Reshaping a helical minibinder against a bacterial DRTGG domain

The target, from a bacterial DRTGG domain-containing protein, has this sequence: MRLSEVKRILKAQVATGEDRLDMEIMAGAGGDLMSDILRGPKEGVLLLSGLNNIQSVRTAVIAGASALILVRDKIPDDDMKDQARENGLPLLTTPFTMFTACGRLFSAGLRGVEKKRPE

The starting binder, 71 residues long, is: SNLSPAARAAVRRALVQIPQYFRDSVRAERRRYRERYGDTPSLEAHMRAFRRLLRADLRRYRARVRRRLAQ

Predicted structure:
Amino acid sequence: MRLSEVKRILKAQVATGEDRLDMEIMAGAGGDLMSDILRGPKEGVLLLSGLNNIQSVRTAVIAGASALILVRDKIPDDDMKDQARENGLPLLTTPFTMFTACGRLFSAGLRGVEKKRPE
Amino acid sequence: SNLSPAARAAVRRALVQIPQYFRDSVRAERRRYRERYGDTPSLEAHMRAFRRLLRADLRRYRARVRRRLAQ
């Protein structure tokens, strides 16, 4: 799923990284604690967060996330946007709550970060 | 692809900031845990696990960043 489709599904605004909307997103993760997000590499993973602060951006960068989405129409400040841009991390916002944002993406076929199980 | 001079400088600044990022992250996670769960005996066990996860991620991040600078 391309990040441009994620933007459409979430009715999202781009805070920074408009030039990266063709990026492929392989999975999504959201959480209230950074410890839930920091489990392993996040290449190809979209992160959803309710934390409108510089630490959330830094954590997404450190984890290697492909994009960061702020829920509930949170407005990132200039420091957050500068850090995201400097690290090539797309930063978007959505009016939806965490549950609704995750649910809309999951219904559109985006998978979670769970390890594959033998079928 | 090769990093621009500005991108190389930004990556070097990020590496220098890792100790401060570690301290800030530990402080923020402790605060968020307390806000959600209160002061419980599990706080310190959580913080030990969090520091381990964060150190592991920072090691991987350092490796990724150093590879980018070497290109």

The site is mostly helical. It includes the target's hydrophobic Leu33, Met34, Leu38, Leu51 and Ile62, along with polar Asp32, Ser35, Thr59 and Glu86. The binder meets it with two helices, the first carrying Tyr21, Glu29 and Arg36, the second Phe50, Leu54, Asp57 and Tyr61. All structures and binding effects here come from prediction, not measurement. We compare each mutant with the parent, the best design so far, and mutations are always in the binder.

What is the net effect of Phe50Met/Tyr61Leu? A large predicted loss in binding. In the parent, Phe50 rests against the target's Met34 and Ser35, and Tyr61 against its Val61 and Ile62. The mutant cannot be placed reliably on the target. Losing the broad aromatic surfaces may be the cause, but we cannot divide the blame.

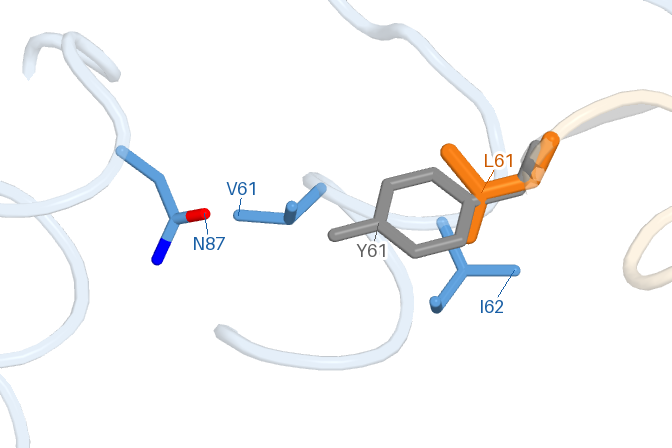
Tyr61Leu, overlaid on the parent's pose near target Val61, Ile62 and Asn87, with the old side chain gray, the new one orange and target residues blue. These views use one predicted model apiece and draw its polar contacts as dashes; a bond that most other predictions lack is treated as absent in the text.

How does Arg60Ala bind compared with the parent? About as well, by prediction. Neither arginine nor alanine makes lasting contact from this second-helix position, so there is probably little to lose. Binder Ser25 gains a hydrogen bond to target Gln55 without apparent benefit, and we keep the parent.

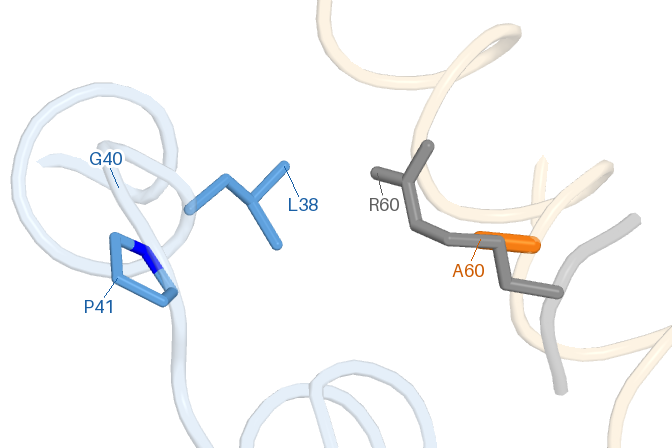
Arg60Ala near target Leu38, Gly40 and Pro41.

Gain, loss or no change from Asp57Asn? A large predicted gain. Asp57 lies against the target's Leu38. Asparagine keeps that contact and adds a hydrogen bond to the Leu38 backbone. The two side chains are nearly the same size, but the amide can donate a hydrogen bond and avoids holding a charge against a leucine, which plausibly explains the gain. Binder Leu53 also reaches Leu38, while Arg36 loses its salt bridge to target Asp32. This mutant becomes the parent.

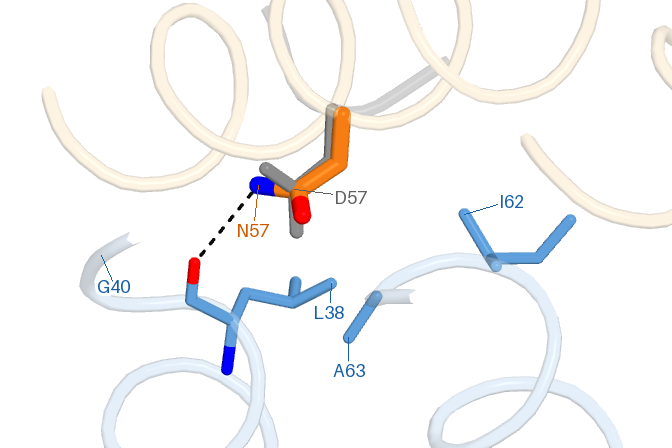
Asp57Asn with target Leu38, Gly40, Ile62 and Ala63.

Does Ala10Tyr/Glu29Gln make a better or a worse binder? A much worse one, the prediction says. In the parent's first helix, Ala10 sits against target Glu86, and Glu29 hydrogen-bonds to Ser35 and the Met34 backbone. No dependable arrangement emerges for the mutant. Tyrosine may crowd a tight spot, or glutamine may be a poorer hydrogen-bond acceptor there.

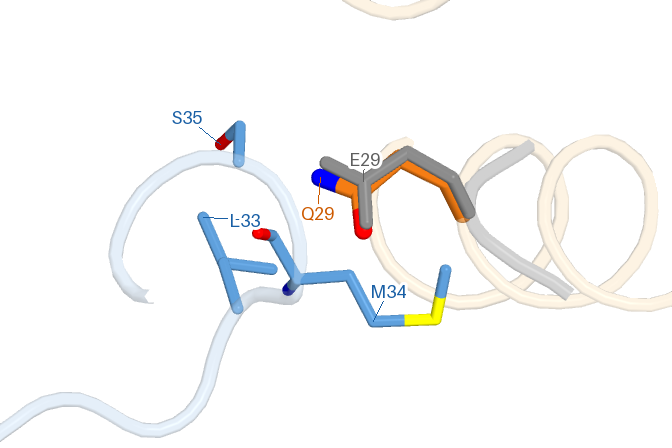
Glu29Gln, overlaid on the parent's pose beside target Leu33, Met34 and Ser35.

What happens to binding with Tyr37His/Phe50Tyr? Essentially no net effect is predicted. Tyr37 only grazes target Leu33, and histidine makes no regular contact. Tyr50 covers Met34, Ser35 and Leu38 just as phenylalanine does, suggesting that the ring is what counts. Glu29 loses its hydrogen bonds to Met34 and Ser35, and the contacts do not explain why that shows no cost. The parent stays.

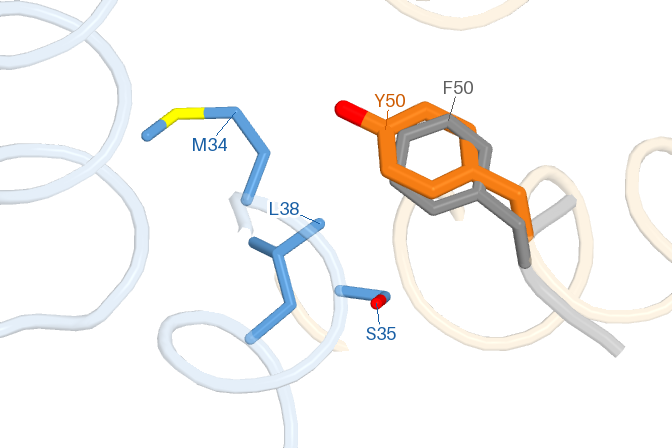
Phe50Tyr against target Met34, Ser35 and Leu38.

How does Ala10Gly/Leu54Asp compare with the parent? It is expected to bind far more weakly. The parent's Ala10 touches target Glu86 and its Leu54 touches Leu38, but the mutant has no trustworthy placement. Either mutation could be responsible: glycine tends to loosen a helix, and aspartate puts a charge where two leucines meet.

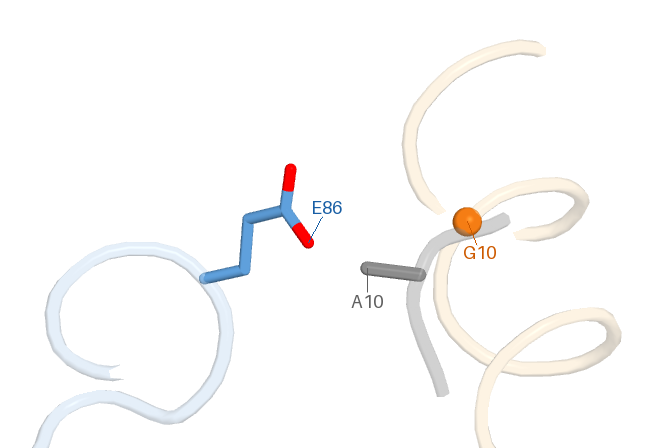
Ala10Gly, overlaid on the parent's pose beside target Glu86.

Is Arg36Leu a gain, a loss or neither? A predicted gain. Having lost its salt bridge, Arg36 merely brushes target Leu33. Leucine settles against that residue, and hydrophobic pairing probably serves better than an unpartnered charge. Nearby, binder Tyr33 also meets Leu33, Arg32 forms a salt bridge with target Asp32, and Glu29 adds a hydrogen bond to the Ser35 backbone. We carry Leu36 forward in the new parent.

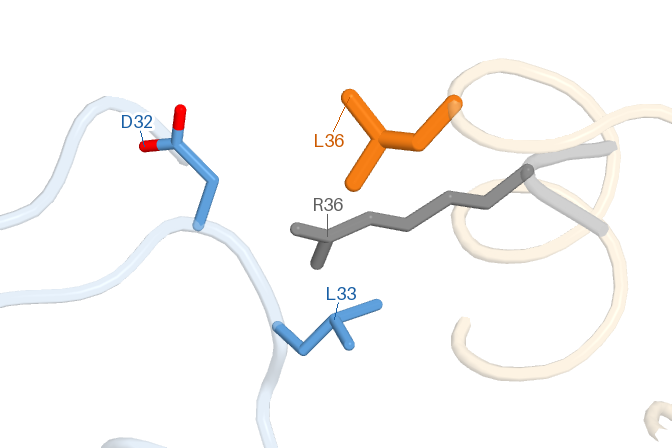
Arg36Leu beside target Asp32 and Leu33.

Would you call Phe50Ser a better or a worse binder? Worse, by prediction. The phenylalanine ring spans the target's Met34, Ser35 and Leu38, whereas serine scarcely reaches the first two. Binder Leu54 picks up contact with Met34, but Ser25 loses it. With only one mutation, we can reasonably infer that this patch needs a large side chain to cover it.

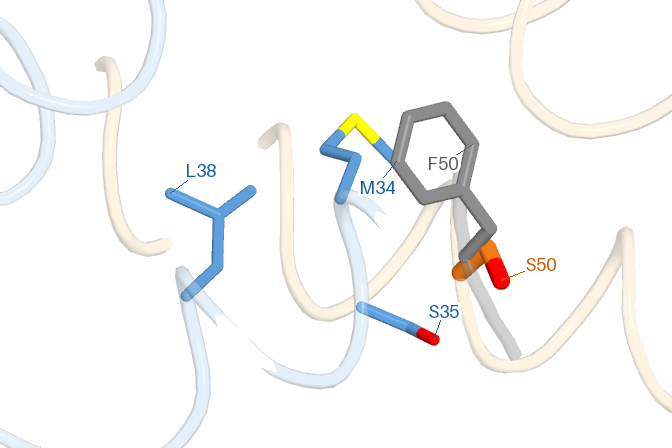
Phe50Ser with target Met34, Ser35 and Leu38.

What is the net effect of Leu36Phe/Leu54Tyr? A computed loss in binding. Phe36 touches target Asp32 as well as Leu33, and Tyr54 keeps the contact with Leu38. However, binder Tyr21 gives up Ile62 and its hydrogen bond to Thr59, bonding to Gln83 instead. One or both of the larger rings may push the binder out of its preferred seat.

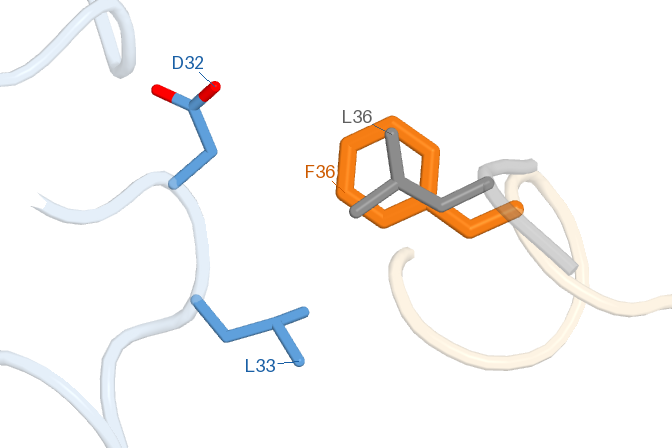
Leu36Phe beside target Asp32 and Leu33.

How does Tyr21Thr bind relative to the parent? More weakly, in the model. Tyr21 lies along the target's Arg58 and Ile62 and hydrogen-bonds to Thr59. Threonine also has a hydroxyl, but it is short and only skims Ile62. A new salt bridge from binder Asp24 to Arg58 does not make up the difference. Tyrosine's reach and flat surface both appear useful.

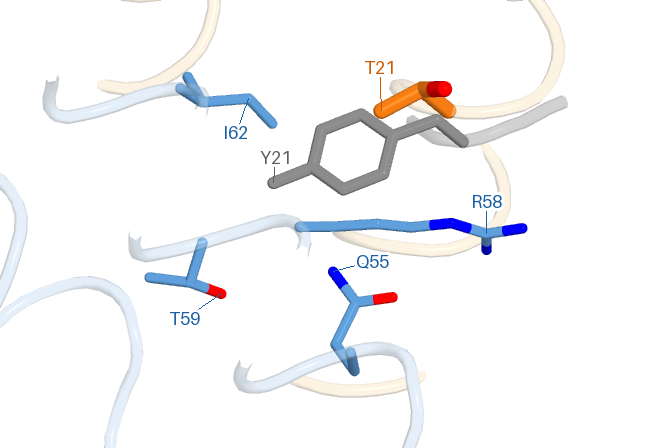
Tyr21Thr with target Gln55, Arg58, Thr59 and Ile62.

Gain, loss or no change from Ala10Glu/Tyr61Ile? A large predicted loss. Ile61 keeps the tyrosine's contact with target Ile62, but Glu10 loses the alanine's contact with Glu86. Also gone are binder Arg13's salt bridge to Glu86 and the hydrogen bonds from Asn57 and Arg64 to the target backbone. Repulsion between the glutamates is plausible, though the missing aromatic ring may matter too.

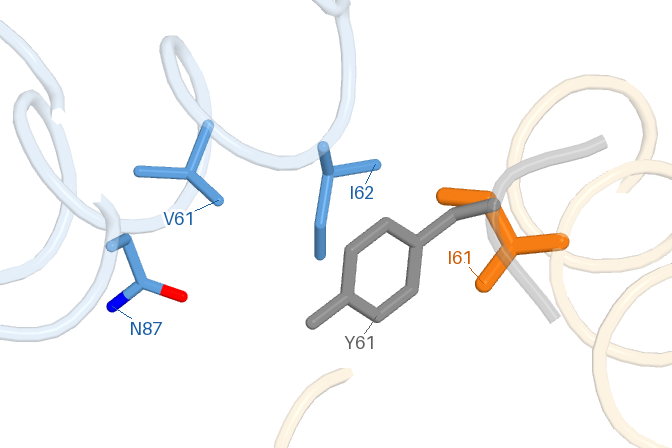
Tyr61Ile near target Val61, Ile62 and Asn87.

Does Arg32Gln/Ala49Glu leave us with a better or a worse binder? A better one, as predicted. Gln32 keeps the arginine's hydrogen bond to the backbone of target Asp32 and its contacts with Leu33 and Leu51, while giving up the salt bridge. On the second helix, Ala49 has no regular partner, and Glu49 just grazes target Arg39. A neutral amide may suit the leucines, or the added negative charge may suit Arg39, but the contacts do not settle it. Both mutations pass into the new parent.

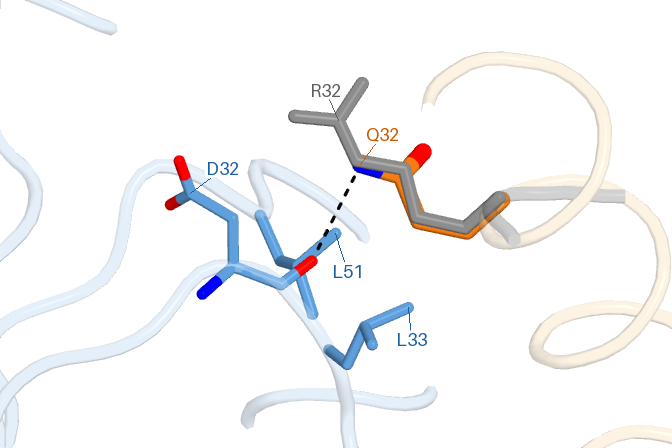
Arg32Gln with target Asp32, Leu33 and Leu51.

What does Gln17Lys/Leu54Glu do to binding? It brings a large computed loss. Gln17 lightly touches target Arg58, while lysine, which shares that residue's charge, makes no lasting contact. Glu54 still meets Leu38, but sets a carboxylate against a hydrophobic side chain. The hydrogen bonds from binder Tyr21 to Thr59 and from Gln32 to Asp32 disappear. Either new charge could be at fault.

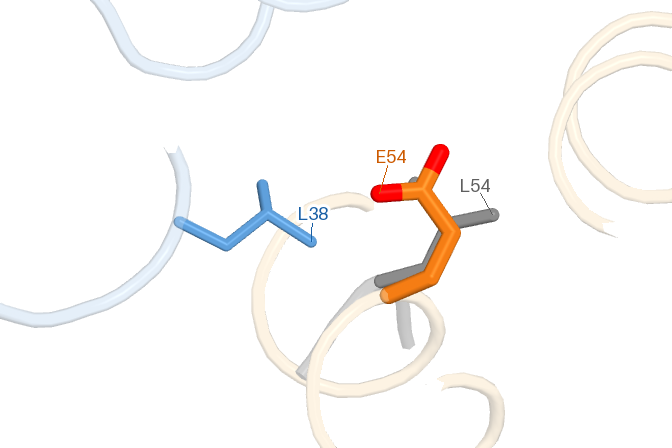
Leu54Glu against target Leu38.

How does Ser25Met/Ala28Ser bind compared with the parent? Less tightly, according to the prediction. Ser25 touches target Met34, and methionine extends further to Thr59 and Ile62. Ser28 only brushes Met34 and Gln55, where alanine sits against Gln55. Meanwhile binder Tyr21 loses both Thr59 and Ile62. Methionine may be taking the tyrosine's space, although Ser28 could share the blame.

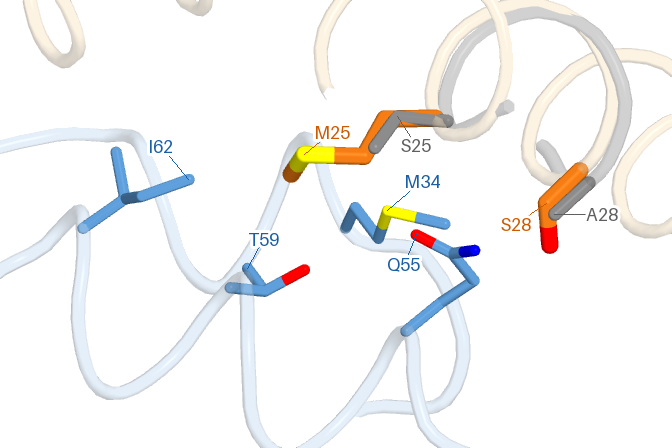
Ser25Met/Ala28Ser with target Met34, Gln55, Thr59 and Ile62.

Is Asn57Gln a gain, a loss or neither? A predicted loss. Glutamine keeps both the contact with target Leu38 and the hydrogen bond to its backbone, and even reaches Ala63, so the contacts alone do not explain the result. Perhaps the longer, more flexible side chain pays more to hold the same bond.

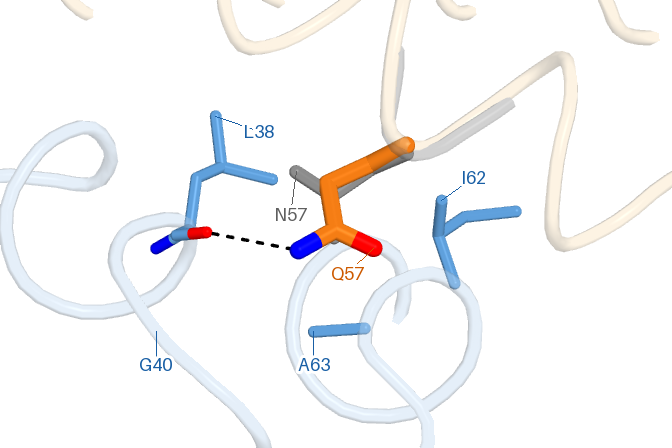
Asn57Gln with target Leu38, Gly40, Ile62 and Ala63.

Better or worse with Ser25Met/Phe50Ser? Worse, the model says. Met25 spreads from target Met34 to Arg58, Thr59 and Ile62, and again binder Tyr21 loses its hydrogen bond to Thr59. Ser50 leaves the ring's patch on Met34, Ser35 and Leu38 mostly uncovered. Phe50Ser is unfavorable alone in an earlier parent, so it may account for this loss, and methionine does not rescue it.

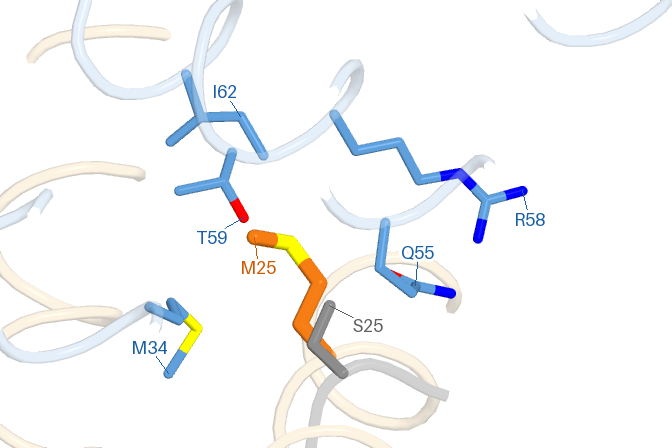
Ser25Met with target Met34, Gln55, Arg58, Thr59 and Ile62.

What is the net effect of Arg13Asp/Asn57Lys? A predicted loss in binding. Arg13 forms a salt bridge with target Glu86. Aspartate reverses the charge and loses that contact, and binder Ala10 leaves Glu86 too. Lys57 still touches Leu38 and hydrogen-bonds to its backbone. The broken salt bridge is a likely cost, but the glutamine result warns that a longer residue at 57 may hurt as well.

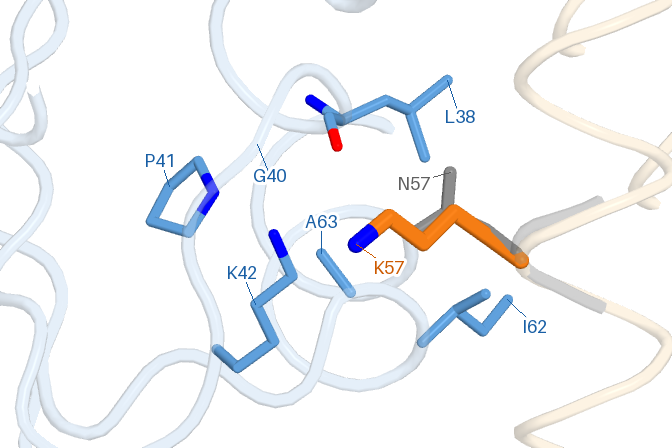
Asn57Lys with target Leu38, Gly40, Pro41, Lys42, Ile62 and Ala63.

The best design overall is therefore Arg32Gln/Arg36Leu/Ala49Glu/Asp57Asn. It is predicted to bind far better than the start, and its interface is modelled with confidence.

Its sequence is: SNLSPAARAAVRRALVQIPQYFRDSVRAERRQYRELYGDTPSLEAHMREFRRLLRANLRRYRARVRRRLAQ

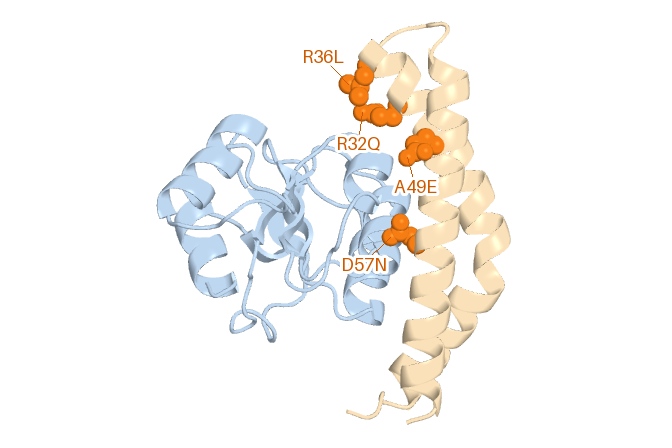
The whole final complex, with the target pale blue, the binder pale orange and the side chains that differ from the start as orange spheres.

So what does this target want from a binder? The predictions favor a short, neutral hydrogen-bond donor at binder position 57, where asparagine meets the backbone of target Leu38 and outperforms both aspartate and glutamine. They favor leucine over arginine at 36 against Leu33, an aromatic ring at 50 over Met34, Ser35 and Leu38, and tyrosine at 21 to reach Arg58, Thr59 and Ile62. Gln32 and Glu49 are favored as a pair.

The remaining advice is less certain, because it rests on combined mutations. The predictions favor keeping the binder's Ala10 and Arg13 by target Glu86, a small residue at 25, Glu29 by Met34 and Ser35, Leu54 against Leu38, and Tyr61 against Ile62. They argue against shrinking the aromatic anchors, placing acidic side chains against Leu38 or Glu86, and adding bulk that gains contacts at the expense of Tyr21.